The target is a restriction endonuclease type IV Mrr domain-containing protein from Saprospiraceae.

Target sequence: MMESVALPMSKDDDLIKKILDSFVSRGGYTEVKANIDGFETPSALSNKESEDRVVPDITALKRNGRWYIEVVRKDGEVERTVSKWKLLSMLGKARNGGLILMAPSGQYAFAERLTKKHDIHCKIVKM

Starting binder, the first template: DEFEEFFEEIEKKGMSEEEVKEKLQKLLLKFIVKQGLSKKNFDEKDVEKRLESLFDKIEKETKKKKKGFSKIVKKVKKKGFKDLKLLRQFTIED

Every structure and every statement about binding here comes from computation, not from experiment.

## Design 1: R88F, E93K

What happens when the binder takes R88F and E93K together? Predicted affinity falls sharply. In the template, R88 makes a backbone hydrogen bond to target K48, while E93 binds target S43, A44 and S46 and forms a salt bridge with R53. Lysine would put a positive charge beside that arginine, but no reliable pose emerges, so neither edit can be singled out.

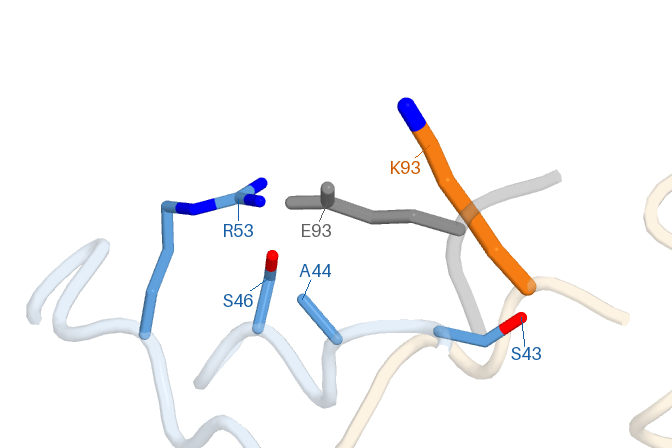
E93K near target S43, A44, S46 and R53, with the old side chain gray, the new one orange and target residues blue. In every panel, a dashed line is a polar contact in that particular model; some don't hold up in repeat predictions, and the text doesn't count them.

## Design 2: L86V

Does a smaller side chain in the binder's fourth helix, L86V, matter? Predicted affinity holds steady, and the template stays. Valine rests against target M90 as leucine does, which suggests that either aliphatic side chain can supply this hydrophobic contact.

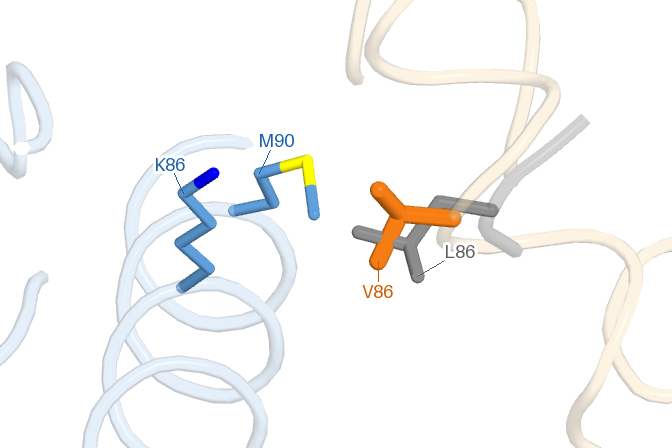
L86V beside target K86 and M90.

## Design 3: L29F, D83E, L87F

How does the binder fare with L29F, D83E and L87F? Predicted affinity falls. In the second helix, F29 keeps leucine's contacts with target M90 and K93 but loses A94. E83 still touches target M90, and F87 extends from M90 to target L87 and L91. Binder K79 also gains a salt bridge to target D119. The added contacts do not explain the decline, and the edits cannot be separated.

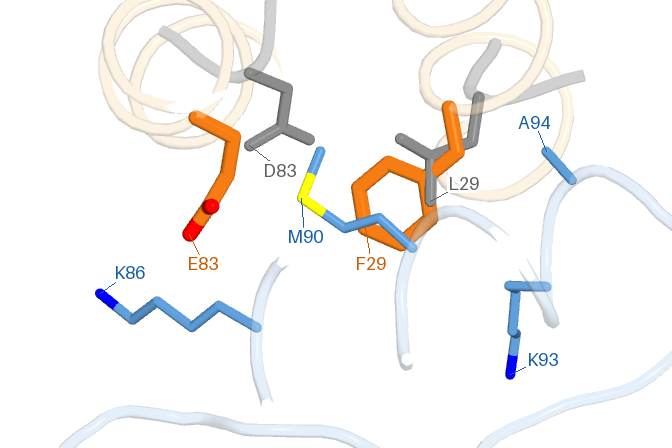
L29F and D83E with target K86, M90, K93 and A94.

## Design 4: L29M

What does L29M do alone? It lowers predicted affinity. Methionine keeps target M90 and A94 but lets go of K93, although binder L86 picks up target K86. Like phenylalanine, it covers only part of the patch, so leucine's branched shape probably fits this helical surface better.

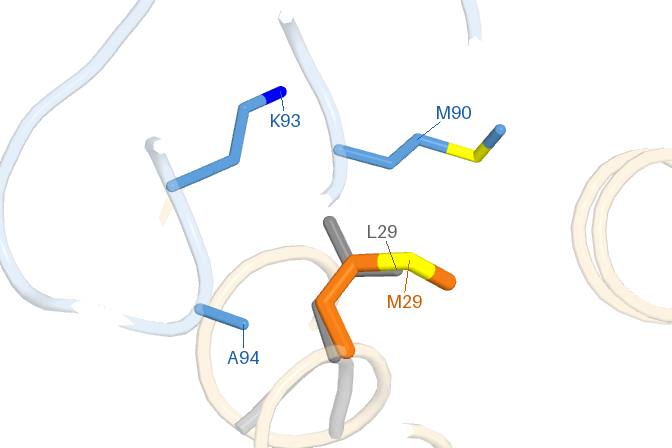
L29M facing target M90, K93 and A94.

## Design 5: Q89Y

What follows from Q89Y, at the end of the binder's fourth helix? Predicted affinity drops. The backbone hydrogen bond with target K48 survives, and the ring adds packing against target E49. However, binder L29 loses target A94, hinting that the ring is accommodated at a cost elsewhere.

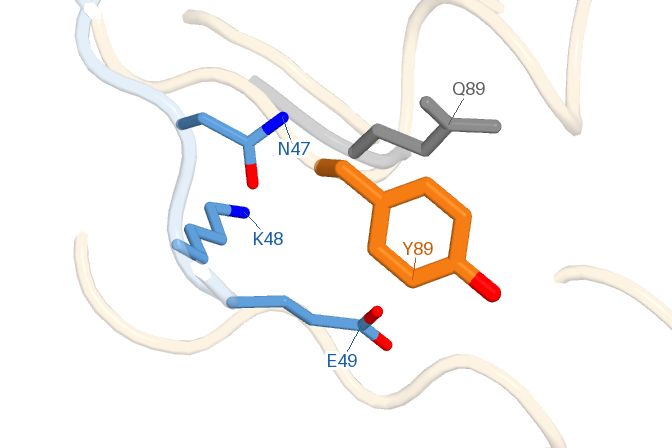
Q89Y alongside target N47, K48 and E49.

## Design 6: L29M, K30L, L87Y

What if L29M is joined by K30L and L87Y? Predicted affinity falls steeply, and the binder cannot be placed with confidence. In the template, K30 lies against target A94 and hydrogen bonds to N96, which a leucine side chain cannot do, while binder L87 meets target M90. L29M is already unfavorable alone, but the share of each other edit is unknown.

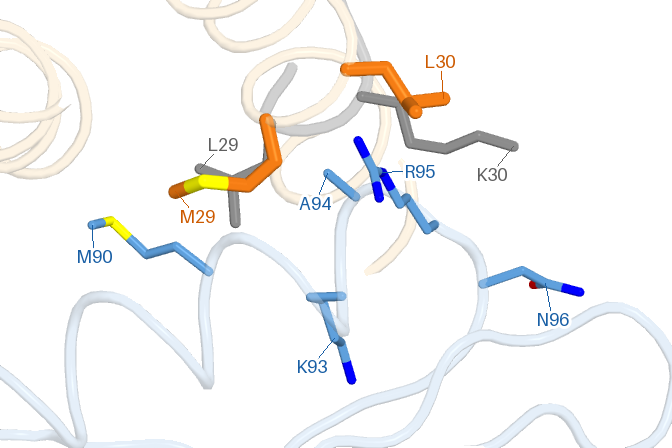
L29M and K30L with target M90, K93, A94, R95 and N96.

## Design 7: F42I

Does F42I, in a binder loop, make a difference? Predicted affinity is essentially unchanged, so the edit is not kept. Phenylalanine only grazes target K48 and isoleucine makes no lasting contact, so this position appears peripheral.

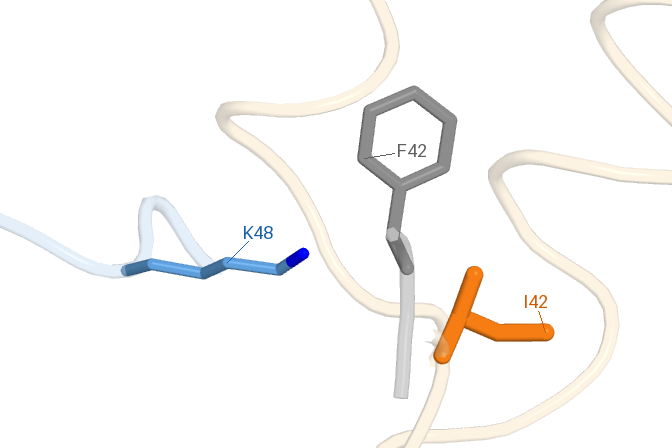
F42I near target K48.

## Design 8: K30R, S38V, E93K

What comes of combining K30R, S38V and E93K? Predicted affinity declines. R30 stays on target A94 but loses the hydrogen bond to N96, and position 38 has no stable contact either way. Binder K93 merely brushes target A44, giving up glutamate's hydrogen bonds and its salt bridge to R53. These polar losses plausibly outweigh new packing of binder I92 on target L91 and binder D94 on target S43.

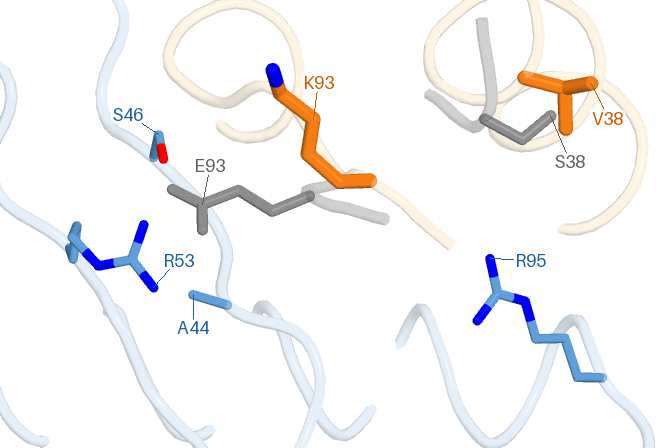
E93K and S38V with target A44, S46, R53 and R95.

## Design 9: T91A, E93Q

How do T91A, in the binder's strand, and E93Q, just beyond it, perform? Predicted affinity goes down. A91 keeps the backbone hydrogen bond with target S46, and binder L86 gains target K86. Q93 retains the backbone bonds to target S43 and A44 but loses its packing, the S46 hydrogen bond and the R53 salt bridge. The missing charge is a plausible cause, though T91A may contribute.

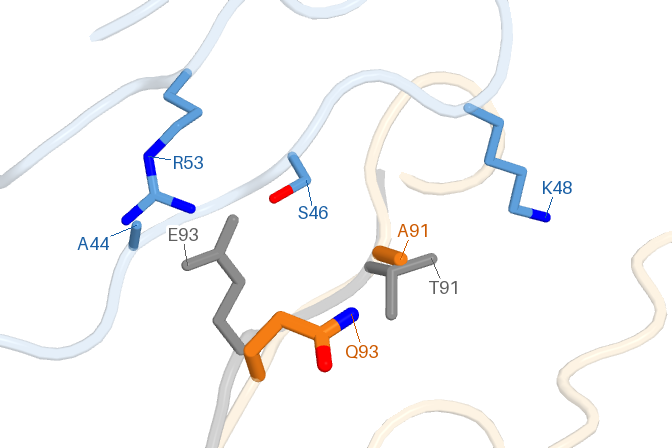
E93Q and T91A with target A44, S46, K48 and R53.

## Design 10: I92R

What is the effect of I92R in the binder's strand? Predicted affinity stays about level, and the template stands. Arginine gives up isoleucine's packing on target L45 and sits near the like charge of target R95. Binder L29 also loses target A94, while binder E93 gains packing on target R53. The contacts do not readily explain this tolerance.

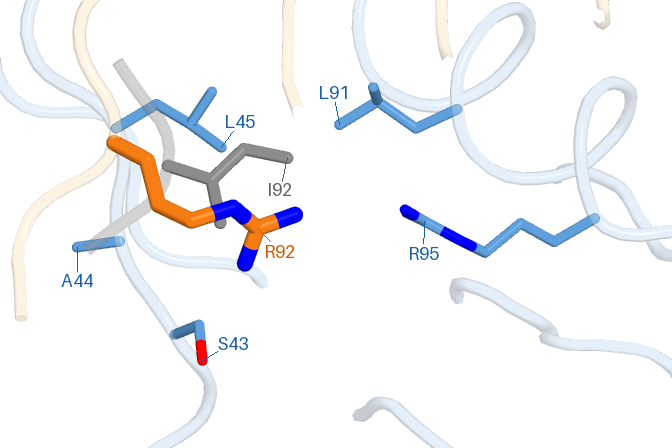
I92R among target S43, A44, L45, L91 and R95.

## Design 11: L86G, Q89R

Where do L86G and Q89R take the binder? To a lower predicted affinity. R89 keeps the backbone bond with target K48 and reaches target E49, but G86 has no side chain to cover target M90. Glycine also tends to destabilize helices, making it a likely but unproven contributor.

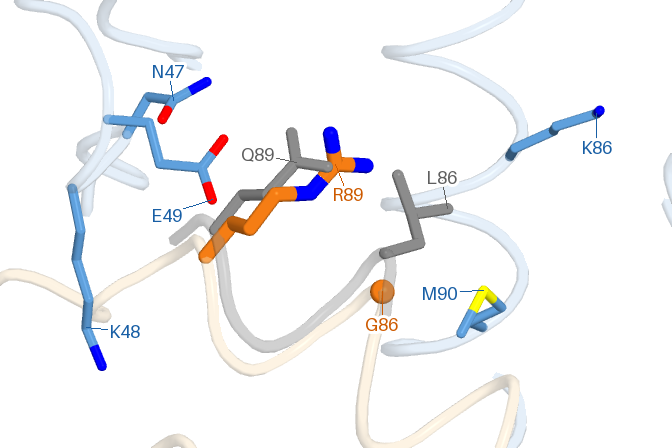
Q89R and L86G with target N47, K48, E49, K86 and M90.

## Design 12: L86F

What does an aromatic ring bring in L86F? Predicted affinity rises, and this design becomes the template. Leucine touches only target M90, whereas phenylalanine spreads across target K86, L87 and M90. Binder Q89 also gains a hydrogen bond to target N47. Since valine makes no difference here, the benefit probably comes from the ring covering more of the helix's nonpolar surface.

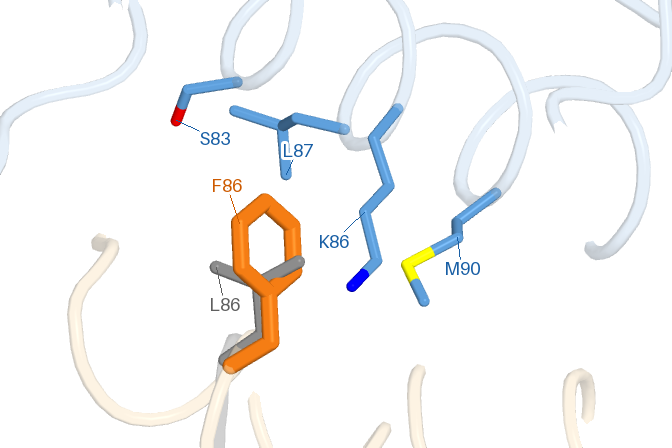
L86F against target S83, K86, L87 and M90.

## Design 13: K26Q, F90Y

How does this template respond to K26Q and F90Y? Predicted affinity rises, and both edits are carried forward. Q26 still leans on target K93, and its amide adds hydrogen bonds to that residue's backbone and to target N96. Binder E22 forms a salt bridge with target K93, perhaps helped by the removal of a nearby positive charge.

In the strand, Y90 adds target L45 to the N47 and L87 contacts that F90 makes in the template, while binder E93 loses its backbone bond to target S43. Either edit, or both, could account for the gain.

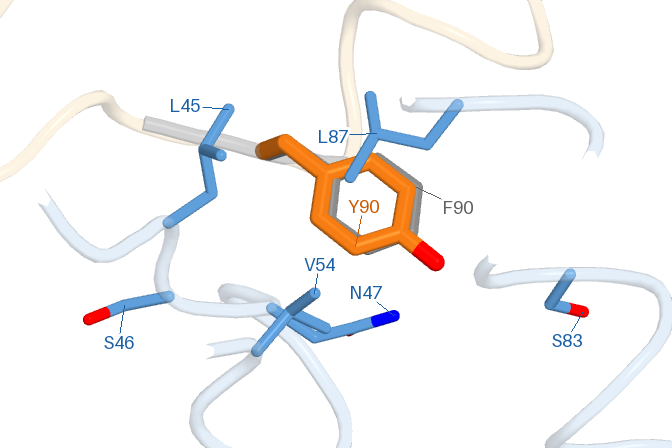
F90Y with target L45, S46, N47, V54, S83 and L87.

## Design 14: Q25N, D83N, T91K

What results from Q25N, D83N and T91K? Predicted affinity goes up, making this the new template. Position 25 still only skims target K93, position 83 still rests on target M90, and position 91 keeps its backbone bond with target S46. The edits make the binder's charge more positive, but the unchanged contacts do not explain the gain.

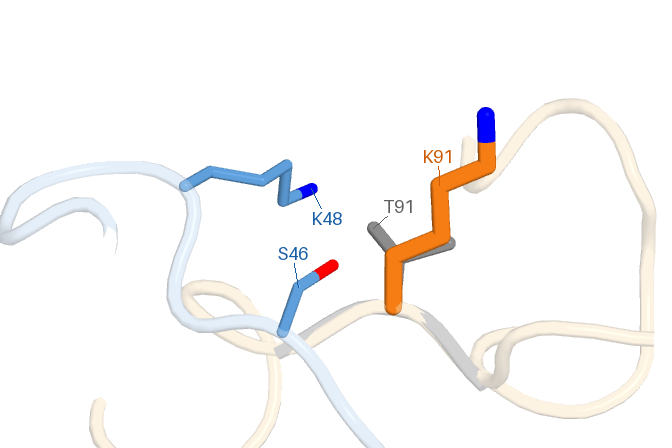
T91K beside target S46 and K48.

## Design 15: V33M, Y90H, E93N

What do V33M, Y90H and E93N do together? Predicted affinity falls. M33 shifts from target A94 to L91, and the smaller ring of H90 keeps target N47 and L87 but loses L45. N93 hydrogen bonds to the backbone of target A44 but cannot form the R53 salt bridge. Binder Q89 also loses its bond to target N47, and binder R88 nears the positive target K48. The losses are too widespread to assign to one edit.

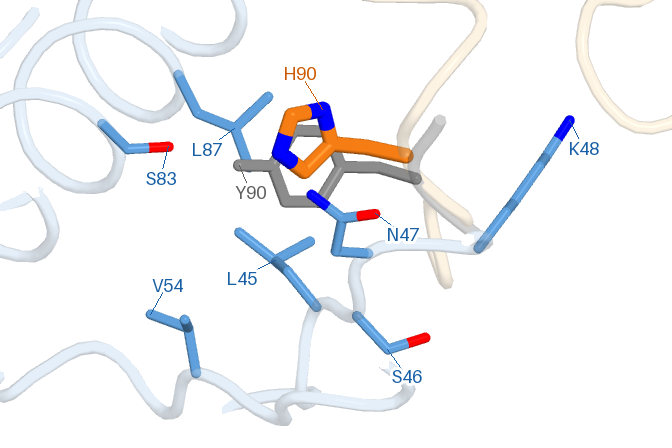
Y90H with target L45, S46, N47, K48, V54, S83 and L87.

## Design 16: E61R, I92K

How does the pair E61R and I92K compare with the template? Predicted affinity is lower. Position 61, in the third helix, makes no lasting target contact. K92 leaves target L45 and approaches the positive target R95. Binder V33, L37 and K91 gain packing, but hydrogen bonds from binder K30 to target N96 and binder Q89 to target N47 disappear. Because arginine is tolerated at 92 in an earlier template, repulsion alone is a doubtful explanation.

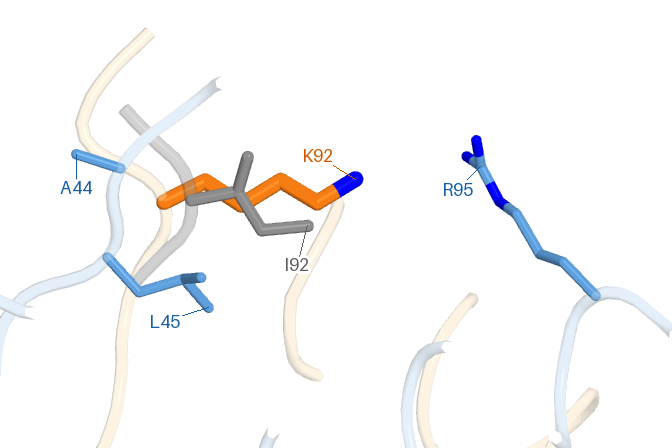
I92K near target A44, L45 and R95.

## Design 17: E22D, L28A, Q89K

What changes with E22D, L28A and Q89K? Predicted affinity barely moves, and none is adopted. D22 preserves the salt bridge to target K93, and position 28 stays out of the interface. K89 keeps the backbone bond with target K48 and trades the hydrogen bond to target N47 for packing on N47 and E49, apparently an even exchange.

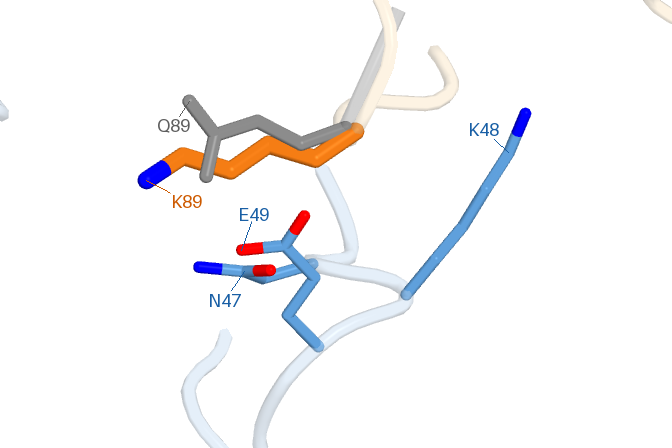
Q89K alongside target N47, K48 and E49.

## Design 18: E22D, R88L

What if E22D is paired with R88L? Predicted affinity remains similar, and the template is retained. The salt bridge to target K93 persists. Leucine bonds to target K48 just as arginine does, since that hydrogen bond uses the binder's backbone.

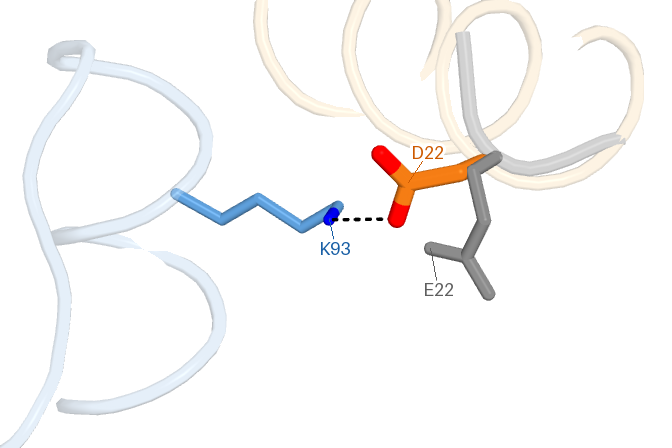
E22D beside target K93.

## Design 19: E22D

And what does E22D do by itself? It leaves predicted affinity about where it is, so E22 stays. Aspartate is shorter than glutamate but still pairs with target K93, suggesting that either acid has enough reach.

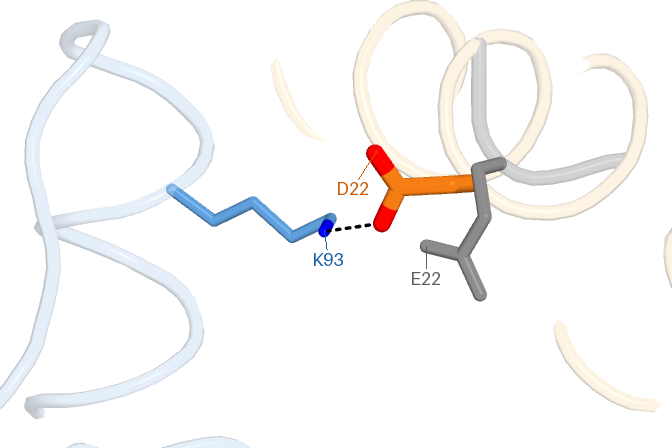
E22D and target K93.

## What the target wants

The best binder is design 14, which carries Q25N, K26Q, D83N, L86F, F90Y and T91K. Its predicted affinity is far above the starting binder's, and its interface is modelled with confidence.

Final sequence: DEFEEFFEEIEKKGMSEEEVKEKLNQLLLKFIVKQGLSKKNFDEKDVEKRLESLFDKIEKETKKKKKGFSKIVKKVKKKGFKNLKFLRQYKIED

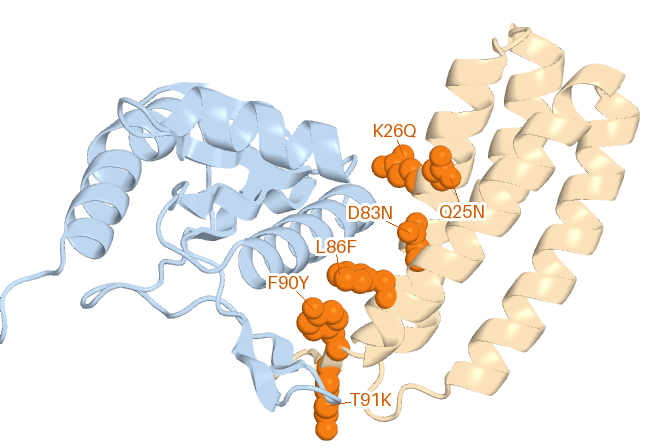
The final complex, with the target pale blue, the binder pale orange and side chains that differ from the start as orange spheres.

The predictions favor hydrophobic cover for the target helix around M90 and A94. Binder F86 is the only edit shown to help alone, and L29 appears best left as leucine, with V33, N83 and L87 completing the patch. At its edge, they favor polar partners: Q26 and K30 for target N96, and either acid at binder position 22 for target K93.

Along target residues 44 to 48, the predictions favor backbone pairing through binder positions 88, 89, 91 and 93, with some side-chain freedom at the first three. A large aromatic such as Y90 spans target L45, N47 and L87, and E93 supplies a negative charge for target R53. Binder I92 covers target L45, though arginine is tolerated there.

The edits to avoid on their own evidence are L29M and Q89Y. Predicted affinity also falls in every design that replaces binder E93 or K30, or puts an aromatic at 87, glycine at 86 or histidine at 90, although those edits always come with others.